Q: An arginine on a helix of the target, phosphoribosyl-ATP pyrophosphatase from Leptospira interrogans, meets both side chains and backbone of this nanobody. What surrounds it, given these sequences?

Target: MEFLLQLENILKKRKQDLPDKSYTADLFRGGVDRILKKVGEEAGEVIIAAKNSDKKELTHEVADLLFHLQVLLVEQGLSLQEIVEELHKRHS

Starting nanobody: QVQLVESGGALVQPGGSLRLSCAASGFSIILAEARWYRQAPGKEREWVAGMDGPPGYTSYEDSVKGRFTISRDDARNTVYLQMNSLKPEDTAVYYCNVLENSDYWGQGTQVTVSS

Modelled complex:
Amino acid sequence: MEFLLQLENILKKRKQDLPDKSYTADLFRGGVDRILKKVGEEAGEVIIAAKNSDKKELTHEVADLLFHLQVLLVEQGLSLQEIVEELHKRHS
Amino acid sequence: QVQLVESGGALVQPGGSLRLSCAASGFSIILAEARWYRQAPGKEREWVAGMDGPPGYTSYEDSVKGRFTISRDDARNTVYLQMNSLKPEDTAVYYCNVLENSDYWGQGTQVTVSS
Repeated sequence: MEFLLQLENILKKRKQDLPDKSYTADLFRGGVDRILKKVGEEAGEVIIAAKNSDKKELTHEVADLLFHLQVLLVEQGLSLQEIVEELHKRHS
Repeated sequence: QVQLVESGGALVQPGGSLRLSCAASGFSIILAEARWYRQAPGKEREWVAGMDGPPGYTSYEDSVKGRFTISRDDARNTVYLQMNSLKPEDTAVYYCNVLENSDYWGQGTQVTVSS
């Protein structure tokens, strides 16, 4: 969790600065539609990896999906904390 | 207090190999985006290779694809460039560039490929 919070801060910085030669900055330059396309693509790769019974591939694709979901949250002005709080409310 | 120190530059024969190192101090590279640039005499500095932080994607300039490999060792806080099948046109000062919260540059290390 601490790593994902540190990543959140870096993603905010990339959105603000938009440096050259940065994959993450390119996602923010492309805007929400490009980020959503990547989320859909990585979700599809997770499904394929799970069907292939390849734990290494599945771990890789799940990590990629989580990364792009975090980019989407930052793009939309949301935080990991808000997502955790939403999940916490539902199990009560 | 933040420093990047490149090392490993040497004189090698064509077809030889070198591994460049870029040791970071004063900050952690674990979330950083790493890049290598080079500048030959009389030419502009050019991008050679890059590695994203998470998710860790790598990319290369066309003339080095298949010959150069960027990598990192988070435990040693160090970025590497493995250079194989070196050619005279690879002769340059090689610079490490690391983007974390700020953009940091090393002083460079000389690579010379000559028979």

A: All structures and binding effects here come from computation, not measurement, and numbering runs sequentially along each chain. That arginine, target Arg14, meets binder Glu33 in CDR1 and Leu99 and Glu100 in CDR3. The site also has a nonpolar helical face (Phe3, Leu7, Ile10), a loop from Pro19 to Ser22, and the aromatic Tyr23 and Phe67, which face CDR2. Each round is compared with the parent, the best design so far.

Q: Binder Asp52 lies against target Tyr23 and hydrogen-bonds to its backbone. Which way does binding move with aspartate 52 to leucine?

A: Neither way, by prediction, so the parent stays. Leucine still touches target Tyr23, and binder Glu33 takes over the backbone bond, which may compensate. Binder Glu33 and Pro54 lose their packing against target Arg14 and Phe3, respectively.

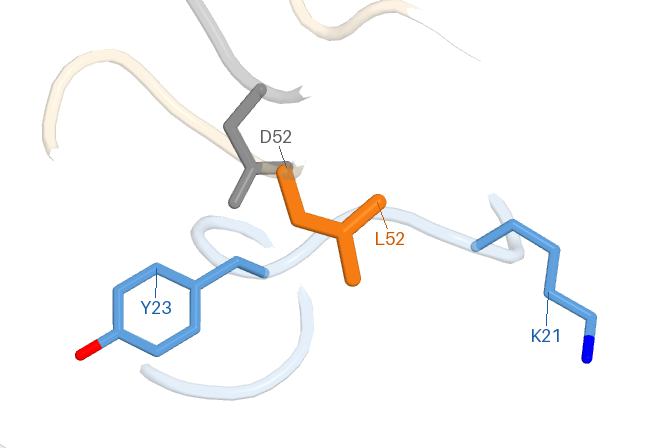
Aspartate 52 to leucine, with the old side chain gray, the new one orange, and target Lys21 and Tyr23 blue. Each close-up shows one of several predicted models, with close polar atoms joined by dashes; the text counts only contacts that most of the models share.

Q: Binder Pro55 rests on target Phe67. Gain, loss or no change from proline 55 to phenylalanine?

A: No predicted change, and it is not kept. The ring reaches target Tyr23, Asp64, Phe67 and His68, and binder Asp52 gains hydrogen bonds to target Ser22 and Thr24. However, binder Glu33 loses its bond to target Ser22 and binder Arg35 leaves target Lys21, so gains and losses may cancel.

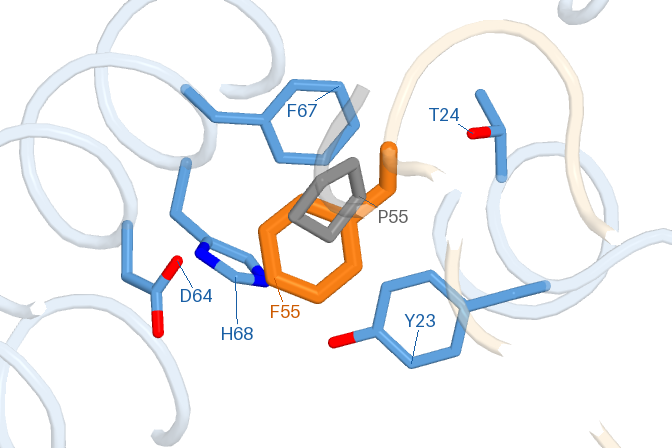
Proline 55 to phenylalanine, with target Tyr23, Asp64, Phe67 and His68.

Q: Binder Asn101 only grazes target Ile10 and Lys13. Would you expect asparagine 101 to leucine to loosen the hold?

A: No, the predicted hold tightens, and this becomes the parent. Leucine settles against target Asn9, Ile10 and Lys13, probably covering nonpolar surface better than a polar amide can. Elsewhere, binder Pro55 gains contact with target Tyr23, while binder Tyr57 loses its hydrogen bond to target Asp64.

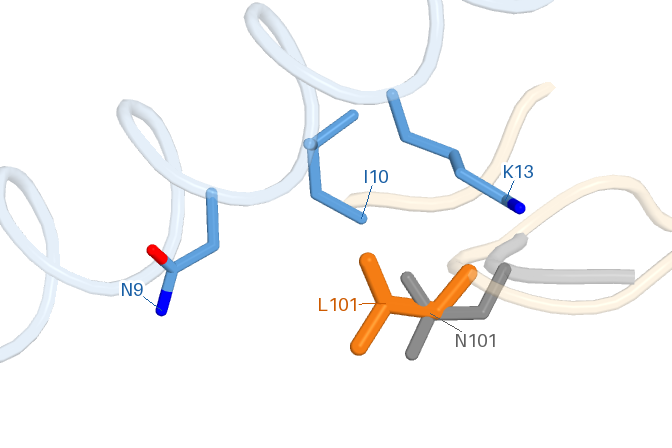
Asparagine 101 to leucine, with target Asn9, Ile10 and Lys13.

Q: Binder Leu31 sits against target Phe3, Gln6, Leu7 and Ile10. Does leucine 31 to glycine hurt binding?

A: Yes, it hurts predicted binding, so leucine stays. Glycine only brushes target Phe3, Leu7 and Ile10, likely leaving that hydrophobic patch poorly covered.

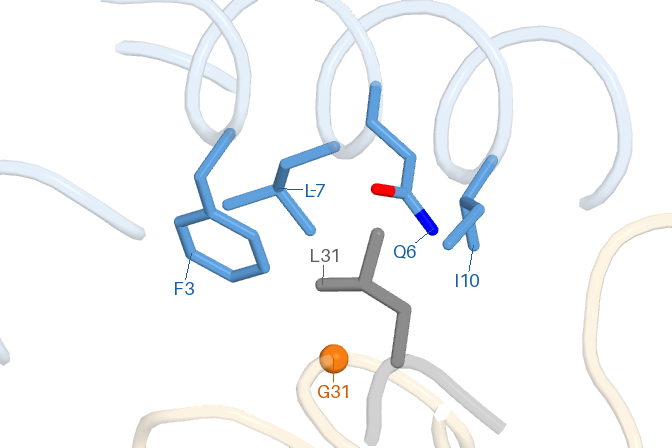
Leucine 31 to glycine, with target Phe3, Gln6, Leu7 and Ile10.

Q: Binder Glu33 forms a salt bridge with target Arg14 and a hydrogen bond with target Ser22, lying against both. Does glutamate 33 to proline improve or worsen binding?

A: It greatly worsens predicted binding and is dropped. No reliable bound arrangement emerges, so new contacts cannot be described. Proline removes the charge that pairs with the arginine and may also distort the binder's backbone.

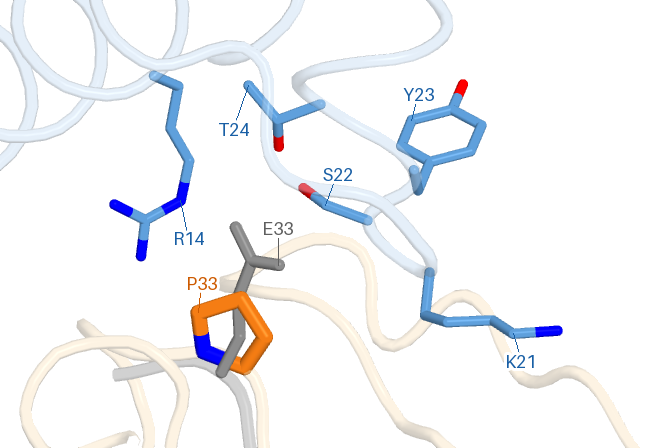
Glutamate 33 to proline, with target Arg14 and Lys21 through Thr24.

Q: Binder Arg35 hydrogen-bonds to the backbone of target Asp20. In which direction, if any, does arginine 35 to aspartate shift binding?

A: Sharply downward in the prediction, so arginine stays. The complex is too uncertain to read contacts from. A short carboxylate cannot donate the same hydrogen bond, and target Asp20 may repel it.

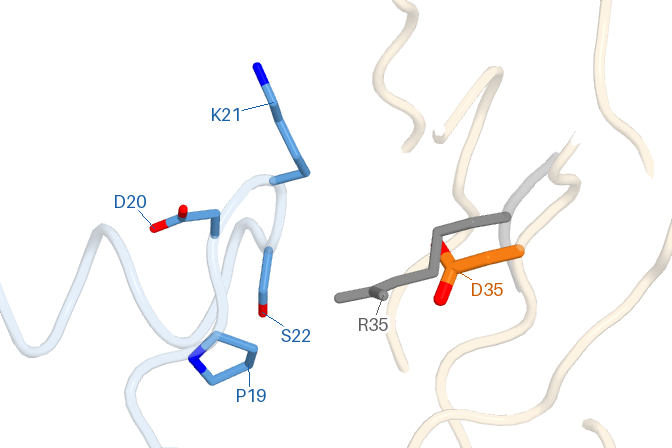
Arginine 35 to aspartate, with target Pro19, Asp20, Lys21 and Ser22.

Q: Binder Leu99 leans on target Arg14 and Pro19, and its backbone hydrogen-bonds to that arginine. Gain, loss or no change from leucine 99 to aspartate?

A: A large computed loss, and the parent stands. The nanobody has no dependable placement on the target. Plausibly, a short, charged group is a poor substitute for a nonpolar one against the proline ring and the arginine's carbon chain.

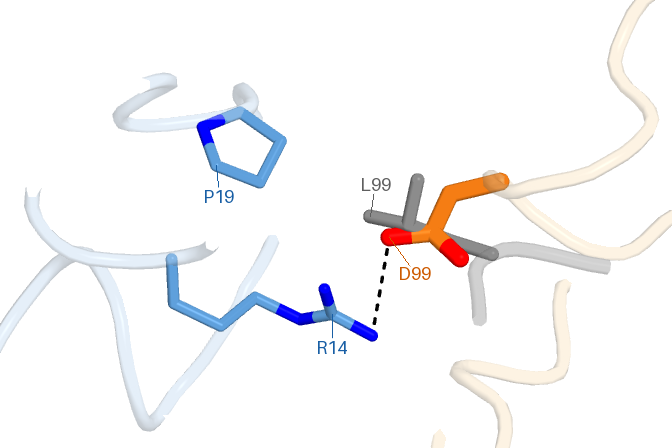
Leucine 99 to aspartate, with target Arg14 and Pro19.

Q: Back at binder Arg35, with its bond to the target's Asp20 backbone, would arginine 35 to glutamate loosen the hold?

A: Yes, the modelled hold loosens greatly, and the mutation is dropped. Again there is no trustworthy complex. The longer acid is no remedy, which suggests the trouble is the reversed charge or the missing hydrogen-bond donor.

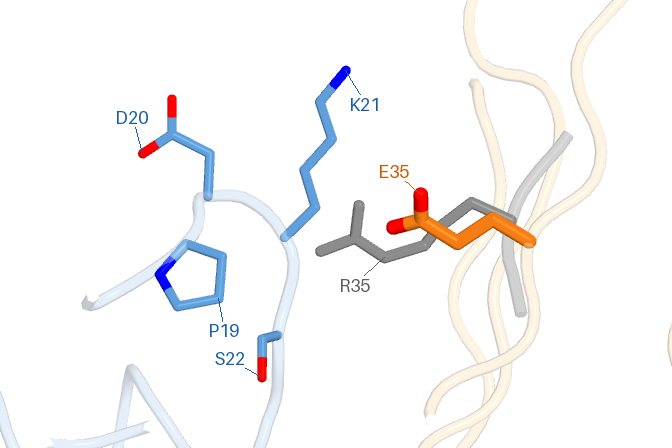
Arginine 35 to glutamate, with target Pro19, Asp20, Lys21 and Ser22.

Q: Binder Tyr57 contacts target Tyr23. Can you tell me whether tyrosine 57 to arginine improves or worsens binding?

A: Neither; the prediction looks neutral, and tyrosine stays. Arginine keeps that contact and forms a salt bridge with target Glu42, but also comes near the positive target Lys38. Repulsion may offset the attraction.

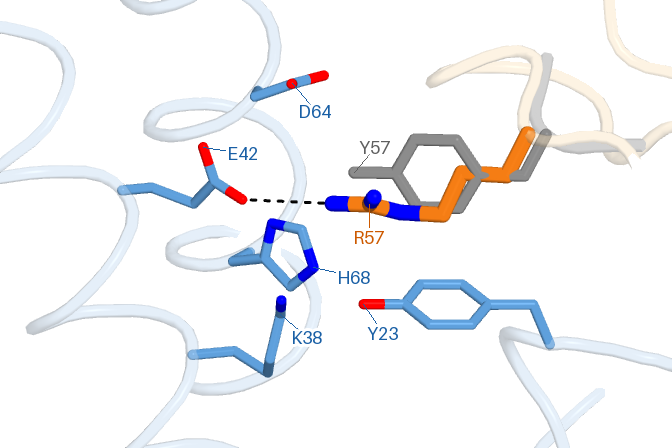
Tyrosine 57 to arginine, with target Tyr23, Lys38 and Glu42.

Q: Binder Leu99 touches target Arg14 and Pro19. Does leucine 99 to methionine hurt binding?

A: No, computed binding is essentially unchanged, so the parent remains. Methionine preserves both contacts and the backbone bond to target Arg14. Set beside aspartate, this suggests that nonpolar bulk matters here more than exact shape.

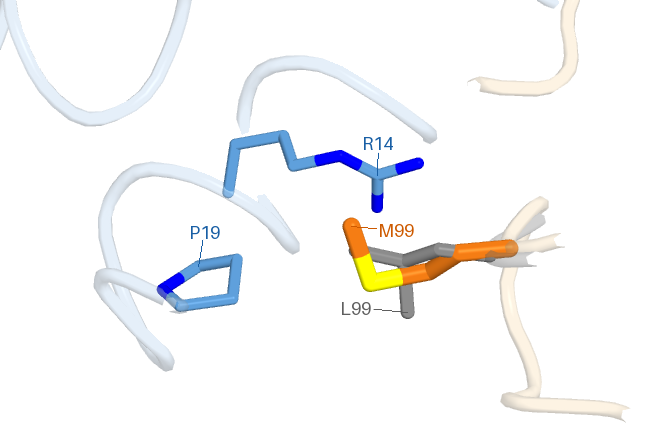
Leucine 99 to methionine, with target Arg14 and Pro19.

Q: Binder Pro55 now touches target Tyr23 and Phe67. Which way does binding go with proline 55 to leucine?

A: Upward: predicted binding improves, and the new parent carries Leu55 with Leu101. Leucine keeps both aromatic contacts and reaches target Asp64, although binder Asp52 loses its bond to the target's Tyr23 backbone. Since phenylalanine brings no gain in the earlier parent, fit probably matters more than size alone.

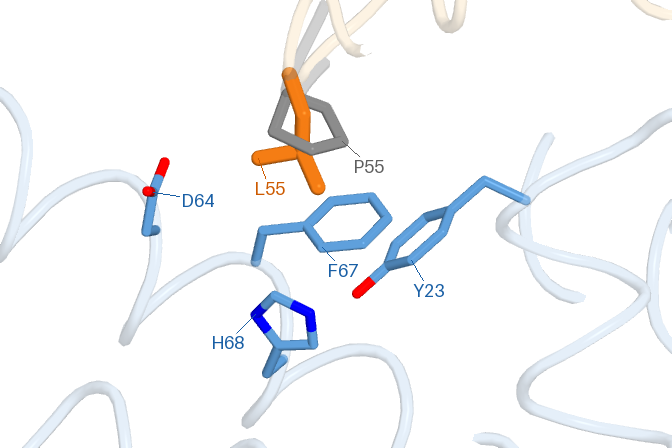
Proline 55 to leucine, with target Tyr23, Asp64, Phe67 and His68.

Q: Binder Leu31 still covers target Phe3, Gln6, Leu7 and Ile10. Gain, loss or no change from leucine 31 to tyrosine?

A: A predicted loss, so it is not carried forward. Tyrosine loses target Leu7 while keeping the other contacts. Its flat ring may follow this helical surface less closely than branched leucine does.

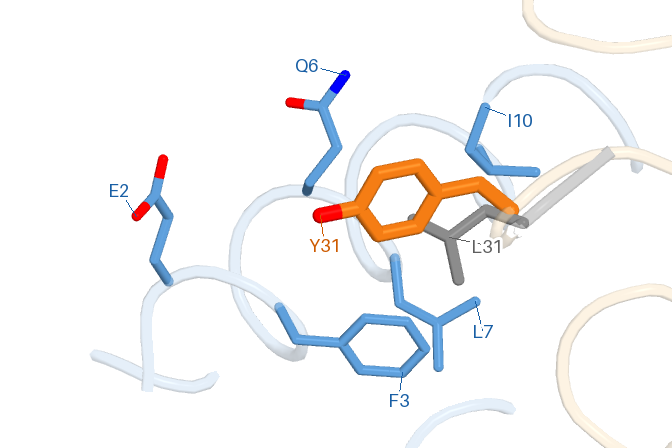
Leucine 31 to tyrosine, with target Phe3, Gln6, Leu7 and Ile10.

Q: Binder Glu33 pairs with target Arg14, and both touches and hydrogen-bonds to target Ser22. Would you expect glutamate 33 to serine to loosen the hold?

A: Yes, it is expected to loosen, and the parent is unchanged. Serine makes only glancing contact with target Arg14, and both the salt bridge and the hydrogen bond disappear. Serine lacks proline's backbone constraint, so the acidic group itself seems to matter.

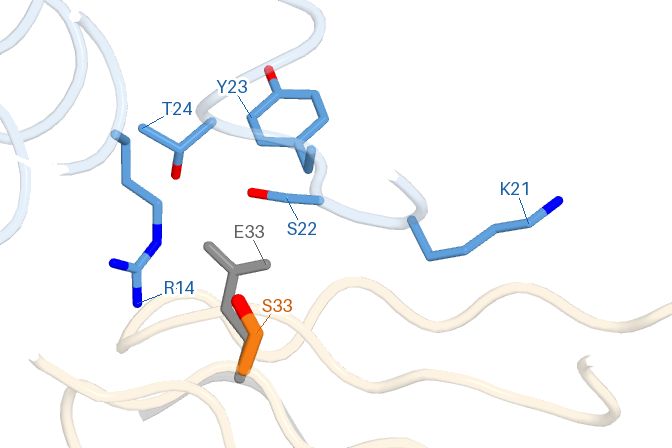
Glutamate 33 to serine, with target Arg14 and Lys21 through Thr24.

Q: In this parent, binder Asp52 only skims target Tyr23 and Thr24. Does aspartate 52 to glutamate improve or worsen binding?

A: Neither, as modelled, so aspartate stays. Glutamate lies against target Tyr23 and hydrogen-bonds to target Thr24. The contacts do not explain why this brings no benefit.

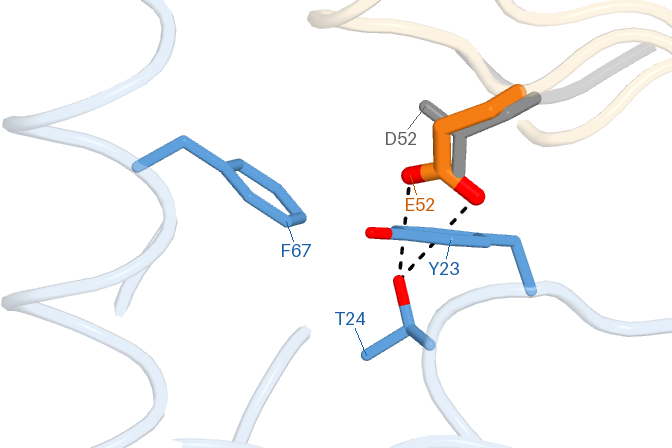
Aspartate 52 to glutamate, with target Tyr23, Thr24 and Phe67.

Q: Binder Glu33 has its salt bridge to target Arg14 and its hydrogen bond and packing with target Ser22. Does glutamate 33 to aspartate hurt binding?

A: No, it helps predicted binding, and Asp33 joins the parent. The salt bridge and hydrogen bond survive without the packing on target Ser22, and binder Arg35 regains contact with target Lys21. The shorter acid may make the same bonds with less flexibility to give up, or let the target loop sit more comfortably.

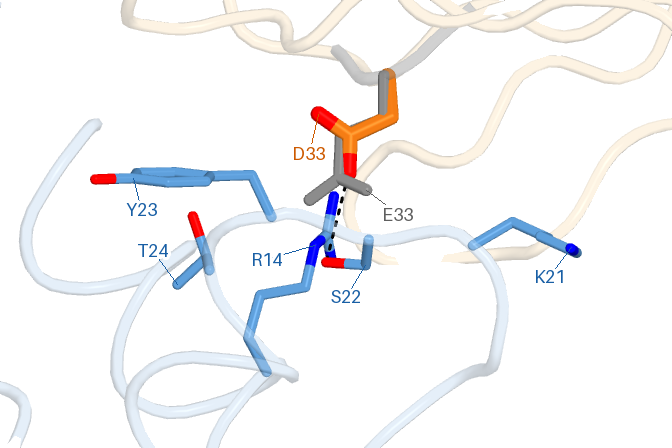
Glutamate 33 to aspartate, with target Arg14 and Lys21 through Thr24.

Q: With binder Leu31 against target Phe3, Gln6, Leu7 and Ile10, which way does leucine 31 to phenylalanine move binding?

A: Downward: computed binding deteriorates, and leucine stays. Phenylalanine touches the same residues, so the contacts alone do not explain it. Together with glycine and tyrosine, it suggests a preference for leucine's size and shape.

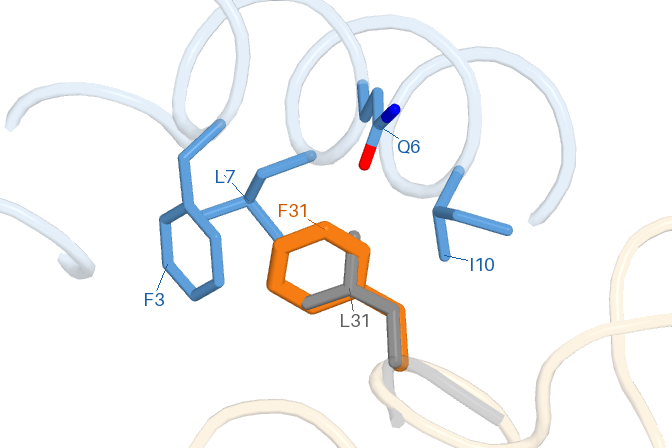
Leucine 31 to phenylalanine, with target Phe3, Gln6, Leu7 and Ile10.

Q: Which design comes out best overall?

A: The one combining asparagine 101 to leucine, proline 55 to leucine and glutamate 33 to aspartate. It is predicted to bind far better than the start, with moderate confidence in the modelled interface.

Final nanobody: QVQLVESGGALVQPGGSLRLSCAASGFSIILADARWYRQAPGKEREWVAGMDGPLGYTSYEDSVKGRFTISRDDARNTVYLQMNSLKPEDTAVYYCNVLELSDYWGQGTQVTVSS

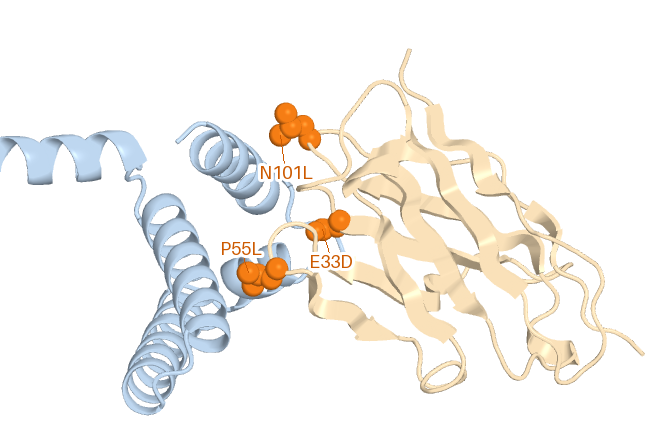
The whole final complex, with the target pale blue, the binder pale orange and the side chains that differ from the start as orange spheres.

Q: What does this target want from a binder?

A: The predictions favor a polar center flanked by well-fitted nonpolar side chains. At the center, they favor an acid at binder position 33, aspartate over glutamate, for target Arg14 and Ser22, and arginine at 35 for the backbone of target Asp20 and Lys21. Leucine or methionine at 99 covers target Arg14 and Pro19, while the binder backbone at 99 and 100 bonds to that arginine.

On the flanks, they favor leucine: at 31 against target Phe3, Leu7 and Ile10, at 101 against target Ile10 and Lys13, and at 55 against target Tyr23 and Phe67. Binder positions 52 and 57 tolerate the mutations tried without benefit, even when new polar bonds form.

The largest predicted losses, and so the main things to avoid, come from acids at 35, aspartate at 99 and proline at 33. Serine at 33 and glycine, tyrosine or phenylalanine at 31 are also disfavored.